A minibinder against an elongation factor P C-terminal domain-containing protein

The starting design is a 94-residue minibinder that sits against the strands of an elongation factor P C-terminal domain-containing protein from Pseudomonadota.

Target sequence: MNVAPYPPITRLQSESSSMTAVQPQFSFACPEDATIDRELEFLYYEGQRYHFLDRRTFDRIELGAQELGEAPDFLRPKVVLGACFRSQKLVRVILPIQVSLLVTDVDSVSASGQRQAVLETGLTLTVPQTVSVGDLVVVDTLTRSFAAIA

Starting design: SLERRRREAEEFAKFIMRVLKKRGIKQPKEIEIYGGLIKAEAFSKGEAEKIRKVLEELKKRYKEKSGEEILVAQDGNFLFIELPKNYVSMERIQ

The two are predicted to dock like this:
């Protein structure tokens, strides 16, 4: 009896797969009559389209800004989105609860001891004065706010 | 099949590595293959740019000979290559 499935990932001169099944925690649930059918790992943006790897089938899937809504503010390589389907039609994408993003610019510290930061995705948010360019910050995707320095 | 796509991508990756070696271009530090998708990490953006130039040459030649397109993209140190579903080996079209 020959059954063992072949591993879906091949590496050339690399360590053990990082794609071993740790399911991300998502910030939203799918709408009531939908489920998360696919997990889409962000690859790159090109040609006004966002390109993803379907983590199960290894298909490359392209989505536009309209389909992604606010998600592009949180996309860096390796971020995984949940994709909700209803009757085989994409209904929405779901962000992880938290993502870590690189600070690319900061503004002057305000009277409150806070400053505005611009992250690698273009997202701006208020951060404590201890946050500097080059820091990796954890962002809550539901509230779009600073959670911690990573 | 997914297994066939993987073997084709692996063959293509090995072909690229031979071309890079012949041209004295530093090979990627890591290559991951997901079906027909190849994700390669170069040592720097500059090294990725050198590799991308080779990939664009091969993409052009492949399109001229086969009529099909190999997709090539770059994001920083990373290169992404996707073979067409009806891929025919680079060596066989030469």
């Amino acid at each position: 009896m020959n059954v063992a499935p072949y591993p879906p990932i091949t590496r050339l001169q690399s360590e053990s797969s990082s794609m071993t099944a740790v399911q991300p925690q998502f910030s939203f649930a799918c709408p009531e009559d939908a489920t998360i059918d696919r997990e889409l790992e962000f690859l790159y943006y090109e040609g006004q389209r966002y390109h993803f790897l379907d983590r199960r089938t290894f298909d490359r899937i392209e989505l536009g800004a309209q389909e992604l809504g606010e998600a592009p503010d949180f996309l860096r390589p390796k971020v995984v989105l949940g994709a909700c389907f209803r009757s085989q039609k994409l209904v929405r994408v779901i962000l992880p609860i938290q993502v870590s993003l690189l600070v690319t610019d900061v503004d002057s510290v305000s009277a409150s001891g806070q400053r505005q930061a611009v992250l690698e995705t273009g997202l701006t948010l208020t951060v404590p004065q201890t946050v500097s360019v080059g820091d990796l910050v954890v962002v809550d995707t539901l509230t779009r706010s600073f959670a911690a320095i990573a | 099949s997914l297994e066939r796509r993987r073997r084709e991508a692996e063959e293509f990756a090995k072909f690229i590595m031979r071309v890079l070696k012949k041209r004295g271009i530093k090979q990627p530090k890591e290559i991951e293959i997901y079906g027909g998708l190849i994700k390669a990490e170069a040592f720097s953006k500059g090294e990725a740019e050198k590799i991308r130039k080779v990939l664009e040459e091969l993409k052009k030649r492949y399109k001229e000979k086969s009529g099909e397109e190999i997709l090539v993209a770059q994001d920083g140190n990373f290169l992404f290559i996707e073979l067409p579903k009806n891929y025919v080996s680079m060596e066989r079209i030469q």

The binder's first strand pairs with the target backbone, Ile31 with target Leu12 and Ile33 with target Thr10. Binder Tyr34, Leu37, Ala73 and Phe80 cover a hydrophobic surface formed by target Ile9, Leu43, Tyr44, Leu53 and Phe58, supplemented by salt bridges. All structures and outcomes here are model predictions, untested by experiment. Each round is compared with the reference, the best design up to that point.

1. E30S and E32F replace first-strand glutamates that both form salt bridges with target Arg11. The variant scores below the reference. It cannot be placed reliably, so lost charge pairing is only a possible cause.

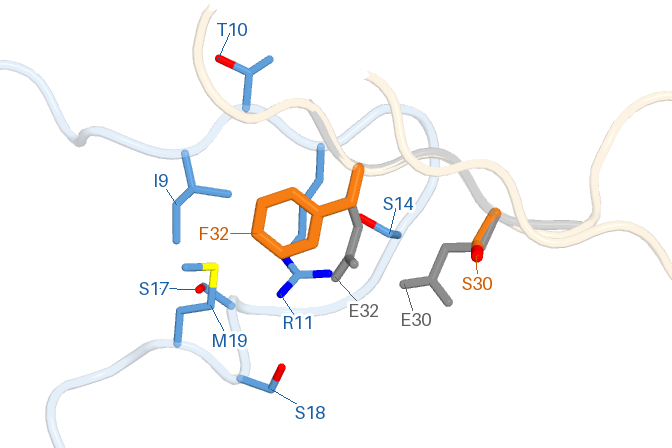
E30S and E32F overlaid on the earlier pose near target Arg11, with old side chains gray, new ones orange and target residues blue. In every panel, a dashed line is a polar contact in that particular model; the text goes by what most predictions agree on, which may be fewer bonds.

2. E10T alters a first-helix residue that grazes target Thr10 and Leu12, and L37R replaces a second-strand leucine resting on target Leu43. The pair is predicted to impair binding. No dependable pose emerges, though arginine may suit this hydrophobic spot poorly.

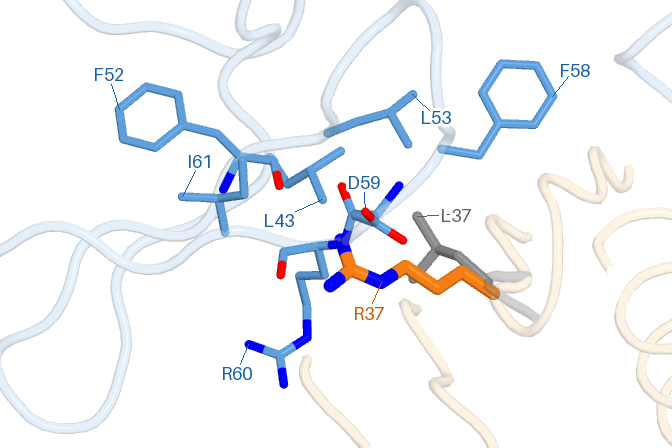
L37R overlaid on the earlier pose near target Leu43 and Arg60.

3. I33M changes the strand residue paired with target Thr10, and V72I a third-strand residue skimming target Glu46. The result is computed to be favorable and becomes the reference. The binder shifts: Met33 makes backbone hydrogen bonds with target Gln13 and Glu15, Arg6 pairs with target Glu15, and Met17 and Pro28 reach target Thr10. This rearrangement may explain the gain.

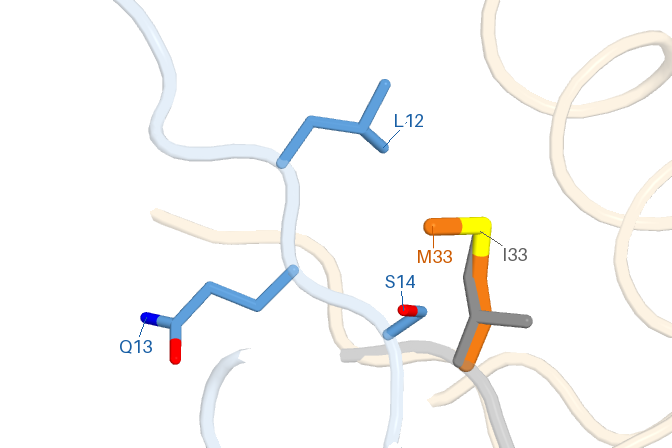
I33M near target Leu12 and Gln13, with the old binder overlaid on the new pose.

4. D75E lengthens a third-strand aspartate that only brushes target Leu43, Tyr44 and Pro77. This single change is expected to enhance affinity greatly and is kept. Glu75 lies against target Phe42, Tyr44 and Pro77 and hydrogen-bonds to the backbone of target Tyr45, suggesting that the extra methylene supplies the necessary reach. The pose moves again, trading the recent Arg6, Met17 and Pro28 contacts for those of Met33, Leu37 and Lys39 with target Thr10, Leu43 and Glu41, respectively.

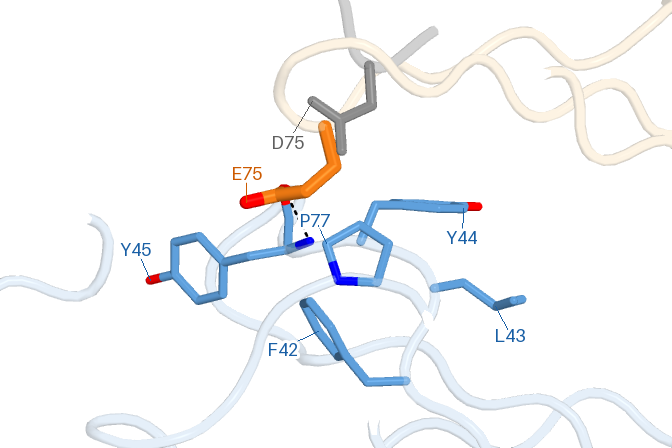
D75E beside target Phe42, Tyr44, Tyr45 and Pro77.

5. E32D shortens the acid contacting target Ile9 and Arg11, while E75F replaces the glutamate bonded to target Tyr45. The design scores far below the reference. Asp32 loses the salt bridge, and Phe75 meets target Phe42, Arg76 and Pro77 without the hydrogen bond. Either loss could contribute.

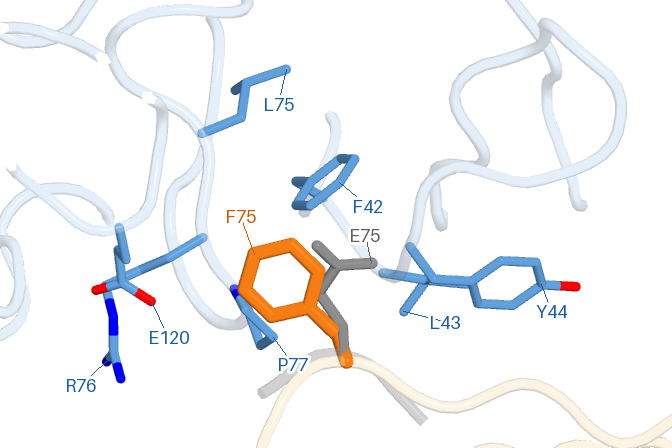
E75F beside target Phe42, Arg76 and Pro77.

6. E75P alone replaces the glutamate lying against target Phe42, Tyr44 and Pro77. It is computed to be unfavorable. Proline retains only target Tyr44, and the binder shifts, losing the Leu37 and Lys39 contacts. Glutamate's reach and hydrogen bond probably help hold the pose.

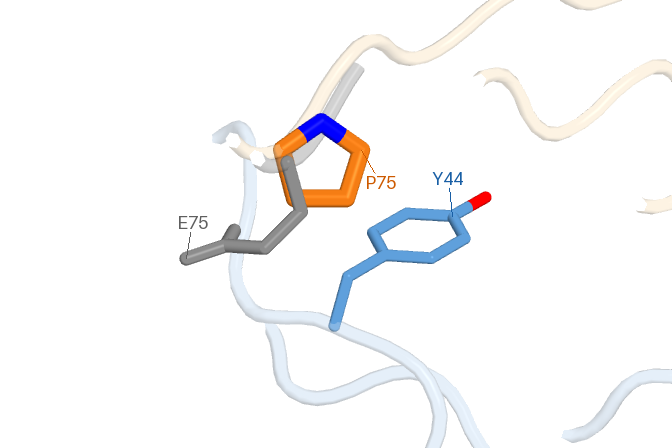
E75P near target Tyr44, with the old binder overlaid on the new pose.

7. E32Y removes a salt bridge partner of target Arg11, and M33T replaces the methionine on target Thr10 and Leu12. Predicted binding is essentially unchanged, and the reference stays. In a shifted pose, Tyr32 rests on target Gln13, while Thr33 bonds to that residue's backbone and touches target Leu12. These contacts may offset the lost charge pair.

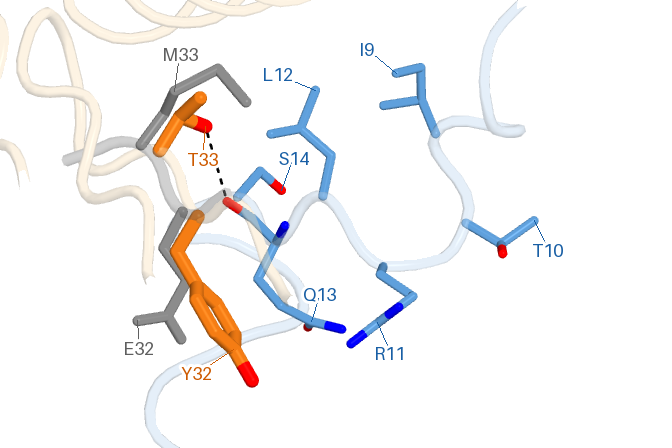
E32Y and M33T along target Arg11, Leu12 and Gln13.

8. E10Q neutralizes the helix glutamate near target Thr10 and Leu12, and L37V shortens the leucine on target Leu43. Together they are expected to reduce affinity. The pose moves, Gln10 has no lasting contact, and Val37 merely grazes target Leu53, perhaps being too short to fill leucine's place.

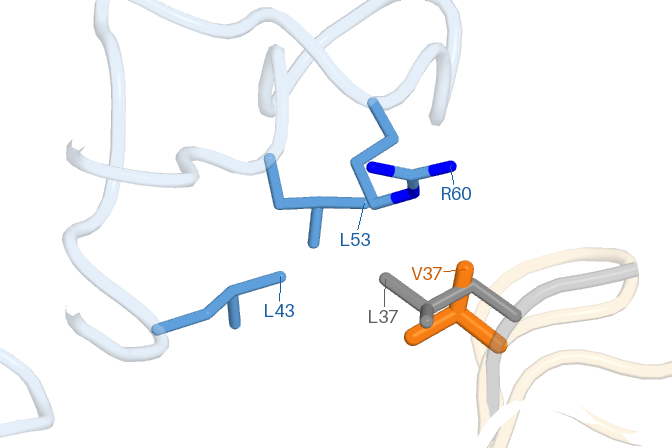
L37V near target Leu43, Leu53 and Arg60.

9. E10A and E32A truncate that same helix glutamate and the strand glutamate contacting target Ile9 and Arg11. The combination is predicted to impair binding severely. Neither alanine engages the target steadily, and the displaced binder loses packing against target Thr10 and Arg60. Unlike tyrosine, Ala32 seems to offer nothing in exchange for the salt bridge.

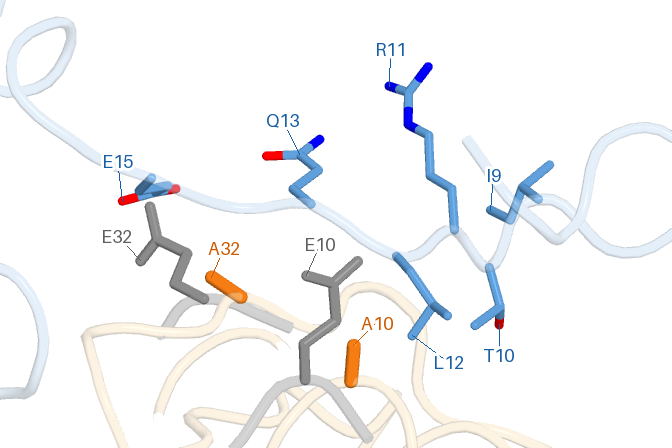
E10A and E32A near target Ile9, Arg11 and Leu12.

10. A13L enlarges a first-helix alanine in marginal contact with target Leu12, and L37M replaces the leucine on target Leu43. This variant scores below the reference. The pose shifts and Leu13 finds no stable partner, but Met37 still covers target Leu43, so the contacts give no clear explanation.

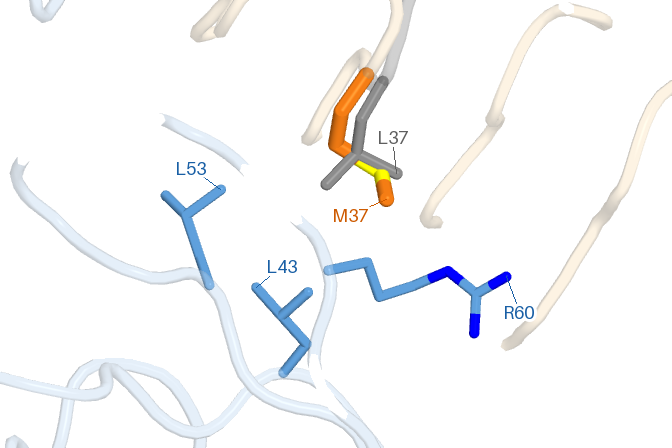
L37M near target Leu43, Leu53 and Arg60.

11. M33I restores the original residue beside target Thr10 and Leu12, and A42V changes a loop residue without persistent target contact. The design scores above the reference and replaces it. Ile33 keeps the backbone bond and packing with target Thr10, while Val42 stays off the interface. These contacts do not account for the gain.

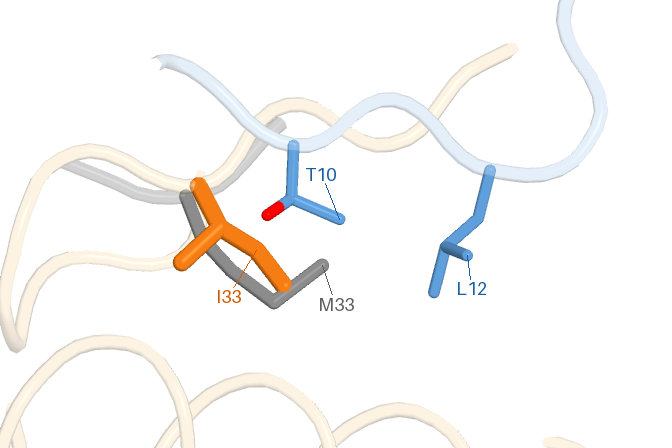
M33I beside target Thr10 and Leu12.

12. Y34E replaces the first-strand tyrosine spanning target Ile9, Leu53 and Phe58, and A73E the third-strand alanine against target Tyr44. The pair is computed to be strongly unfavorable. No trustworthy pose results; plausibly, carboxylates are costly to bury against these hydrophobic side chains.

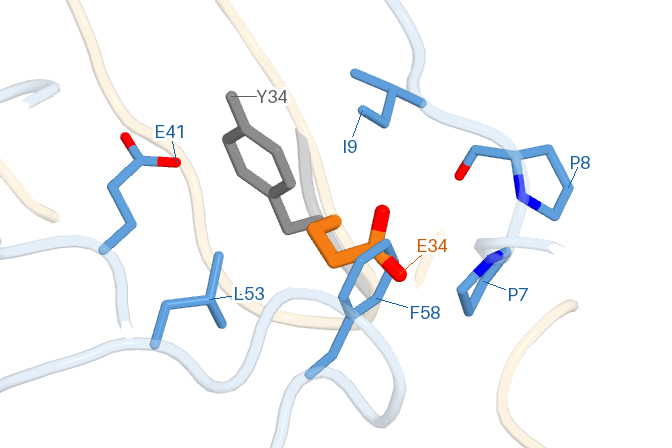
Y34E overlaid on the earlier pose near target Ile9, Leu53 and Phe58.

13. E10K reverses the charge of a residue now resting on target Thr10, and E82D shortens the fourth-strand partner of target Arg60. The changes are expected to reduce affinity. Lys10 only brushes target Leu12 and Ser14, and Asp82 keeps the salt bridge without the packing. A shift also breaks the backbone bond between Ile33 and target Thr10, which may add to the cost.

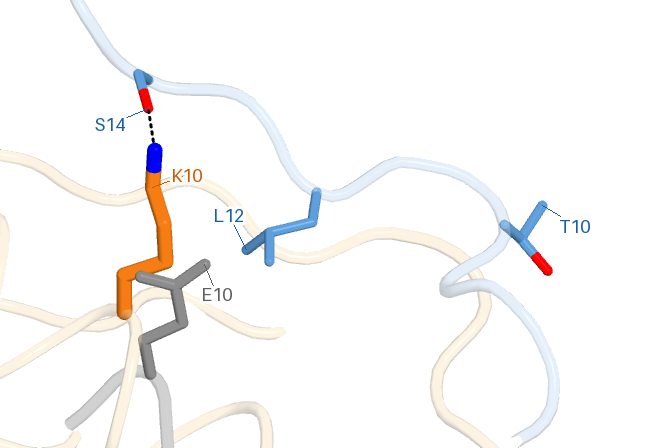
E10K near target Thr10, Leu12 and Ser14.

14. G35V adds a side chain to a loop glycine skimming target Phe58, and L37I reshapes the leucine against target Leu43 and Arg60. The result scores far below the reference. Val35 gains packing with target Phe58, but Ile37 makes only glancing contacts. Poorer fit at binder position 37 or the loss of glycine's backbone freedom could be responsible.

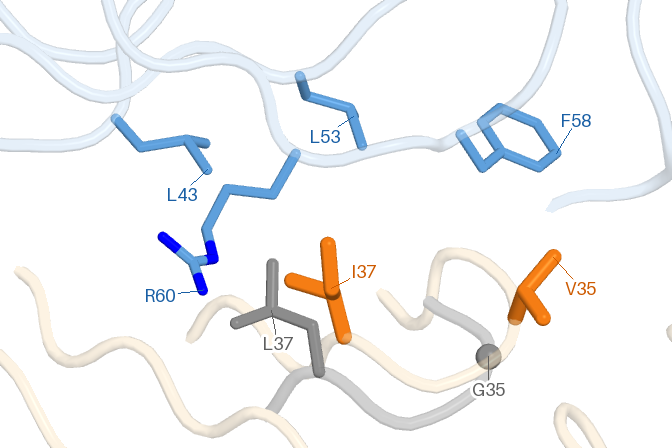
G35V and L37I near target Leu43, Phe58 and Arg60.

15. E30L replaces a glutamate now touching target Ser14 and paired with target Lys78, and Y34R the tyrosine on target Ile9, Leu53 and Phe58. They are predicted to impair binding greatly. The pose is uncertain, but giving up both a charge pair and aromatic packing is a likely cause.

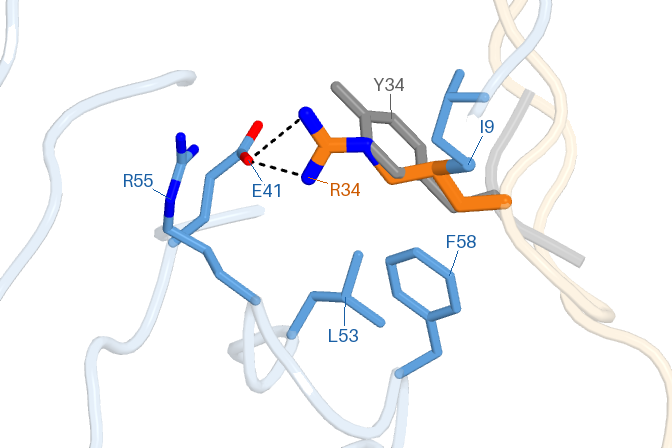
Y34R near target Ile9, Leu53 and Phe58.

16. I33T makes the residue against target Thr10 polar, and E75W replaces the glutamate bonded to target Tyr45. The outcome is computed to be unfavorable. Thr33 keeps its contacts and adds a hydrogen bond to target Thr10. Trp75 covers target Phe42, Tyr44, Tyr45 and Pro77 but lacks glutamate's hydrogen bond, for which bulk may not compensate.

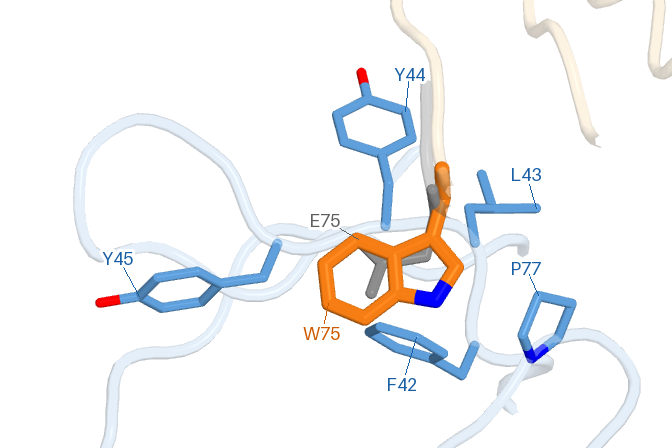
E75W beside target Phe42, Tyr44, Tyr45 and Pro77.

17. Q27S alters a loop residue grazing target Gln13, E32D shortens the partner of target Arg11, and K39S removes the second-strand lysine paired with target Glu41. The set is predicted to improve binding and is kept. Asp32 touches target Ile9 and bridges target Arg11 and Lys78, while both serines make little contact. Tyr34 and Pro28 gain hydrogen bonds to target Glu41 and Gln13, respectively, though the binder's own Glu41 loses its bridge to target Lys78. Removing Lys39 may ease repulsion near that lysine, but no change is isolated.

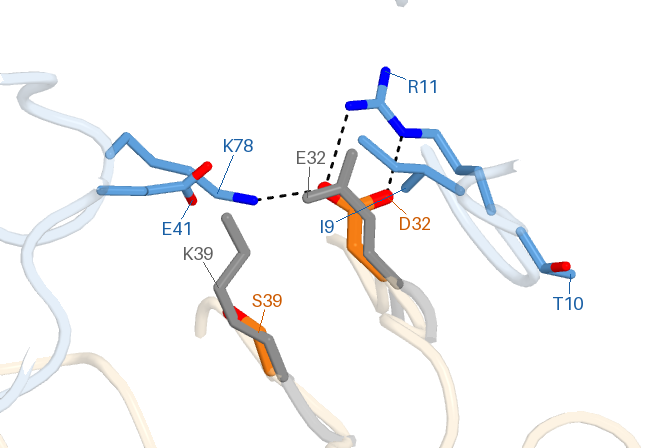
E32D and K39S near target Arg11, Glu41 and Lys78.

The round 17 design is the best overall and scores far above the start, with a confidently predicted interface. It carries Q27S, E32D, K39S, A42V, V72I and D75E.

Final design: SLERRRREAEEFAKFIMRVLKKRGIKSPKEIDIYGGLISAEVFSKGEAEKIRKVLEELKKRYKEKSGEEILIAQEGNFLFIELPKNYVSMERIQ

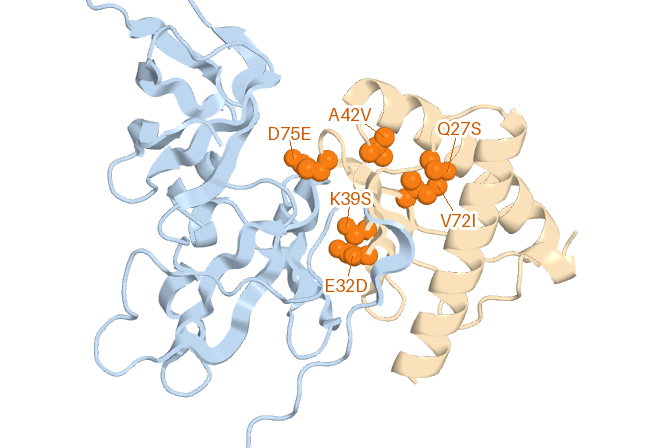
The final complex, with the target pale blue, the binder pale orange and side chains that differ from the start as orange spheres.

The predictions favor a binder strand whose positions 31 and 33 pair with the backbone of target Leu12 and Thr10, with isoleucines covering that leucine. The clearest side-chain preference is glutamate at binder position 75, which lies across target Phe42, Tyr44 and Pro77 and reaches the backbone of target Tyr45. Aspartate and proline score lower there, as do designs carrying phenylalanine or tryptophan.

Other preferences rest on combined changes and are less certain. The hydrophobic surface appears to suit binder Tyr34 against target Ile9, Leu53 and Phe58, Leu37 against target Leu43, and Ala73 and Phe80 against target Tyr44. Acids at binder positions 30, 32 and 82 complement target Arg11, Lys78 and Arg60, although Asp32 appears in both a gain and a loss, and Tyr32 is tolerated alongside Thr33. The predictions argue against charges at binder positions 34, 37 and 73, against even conservative replacement of Leu37, and against removing the strand's acids without supplying other contacts.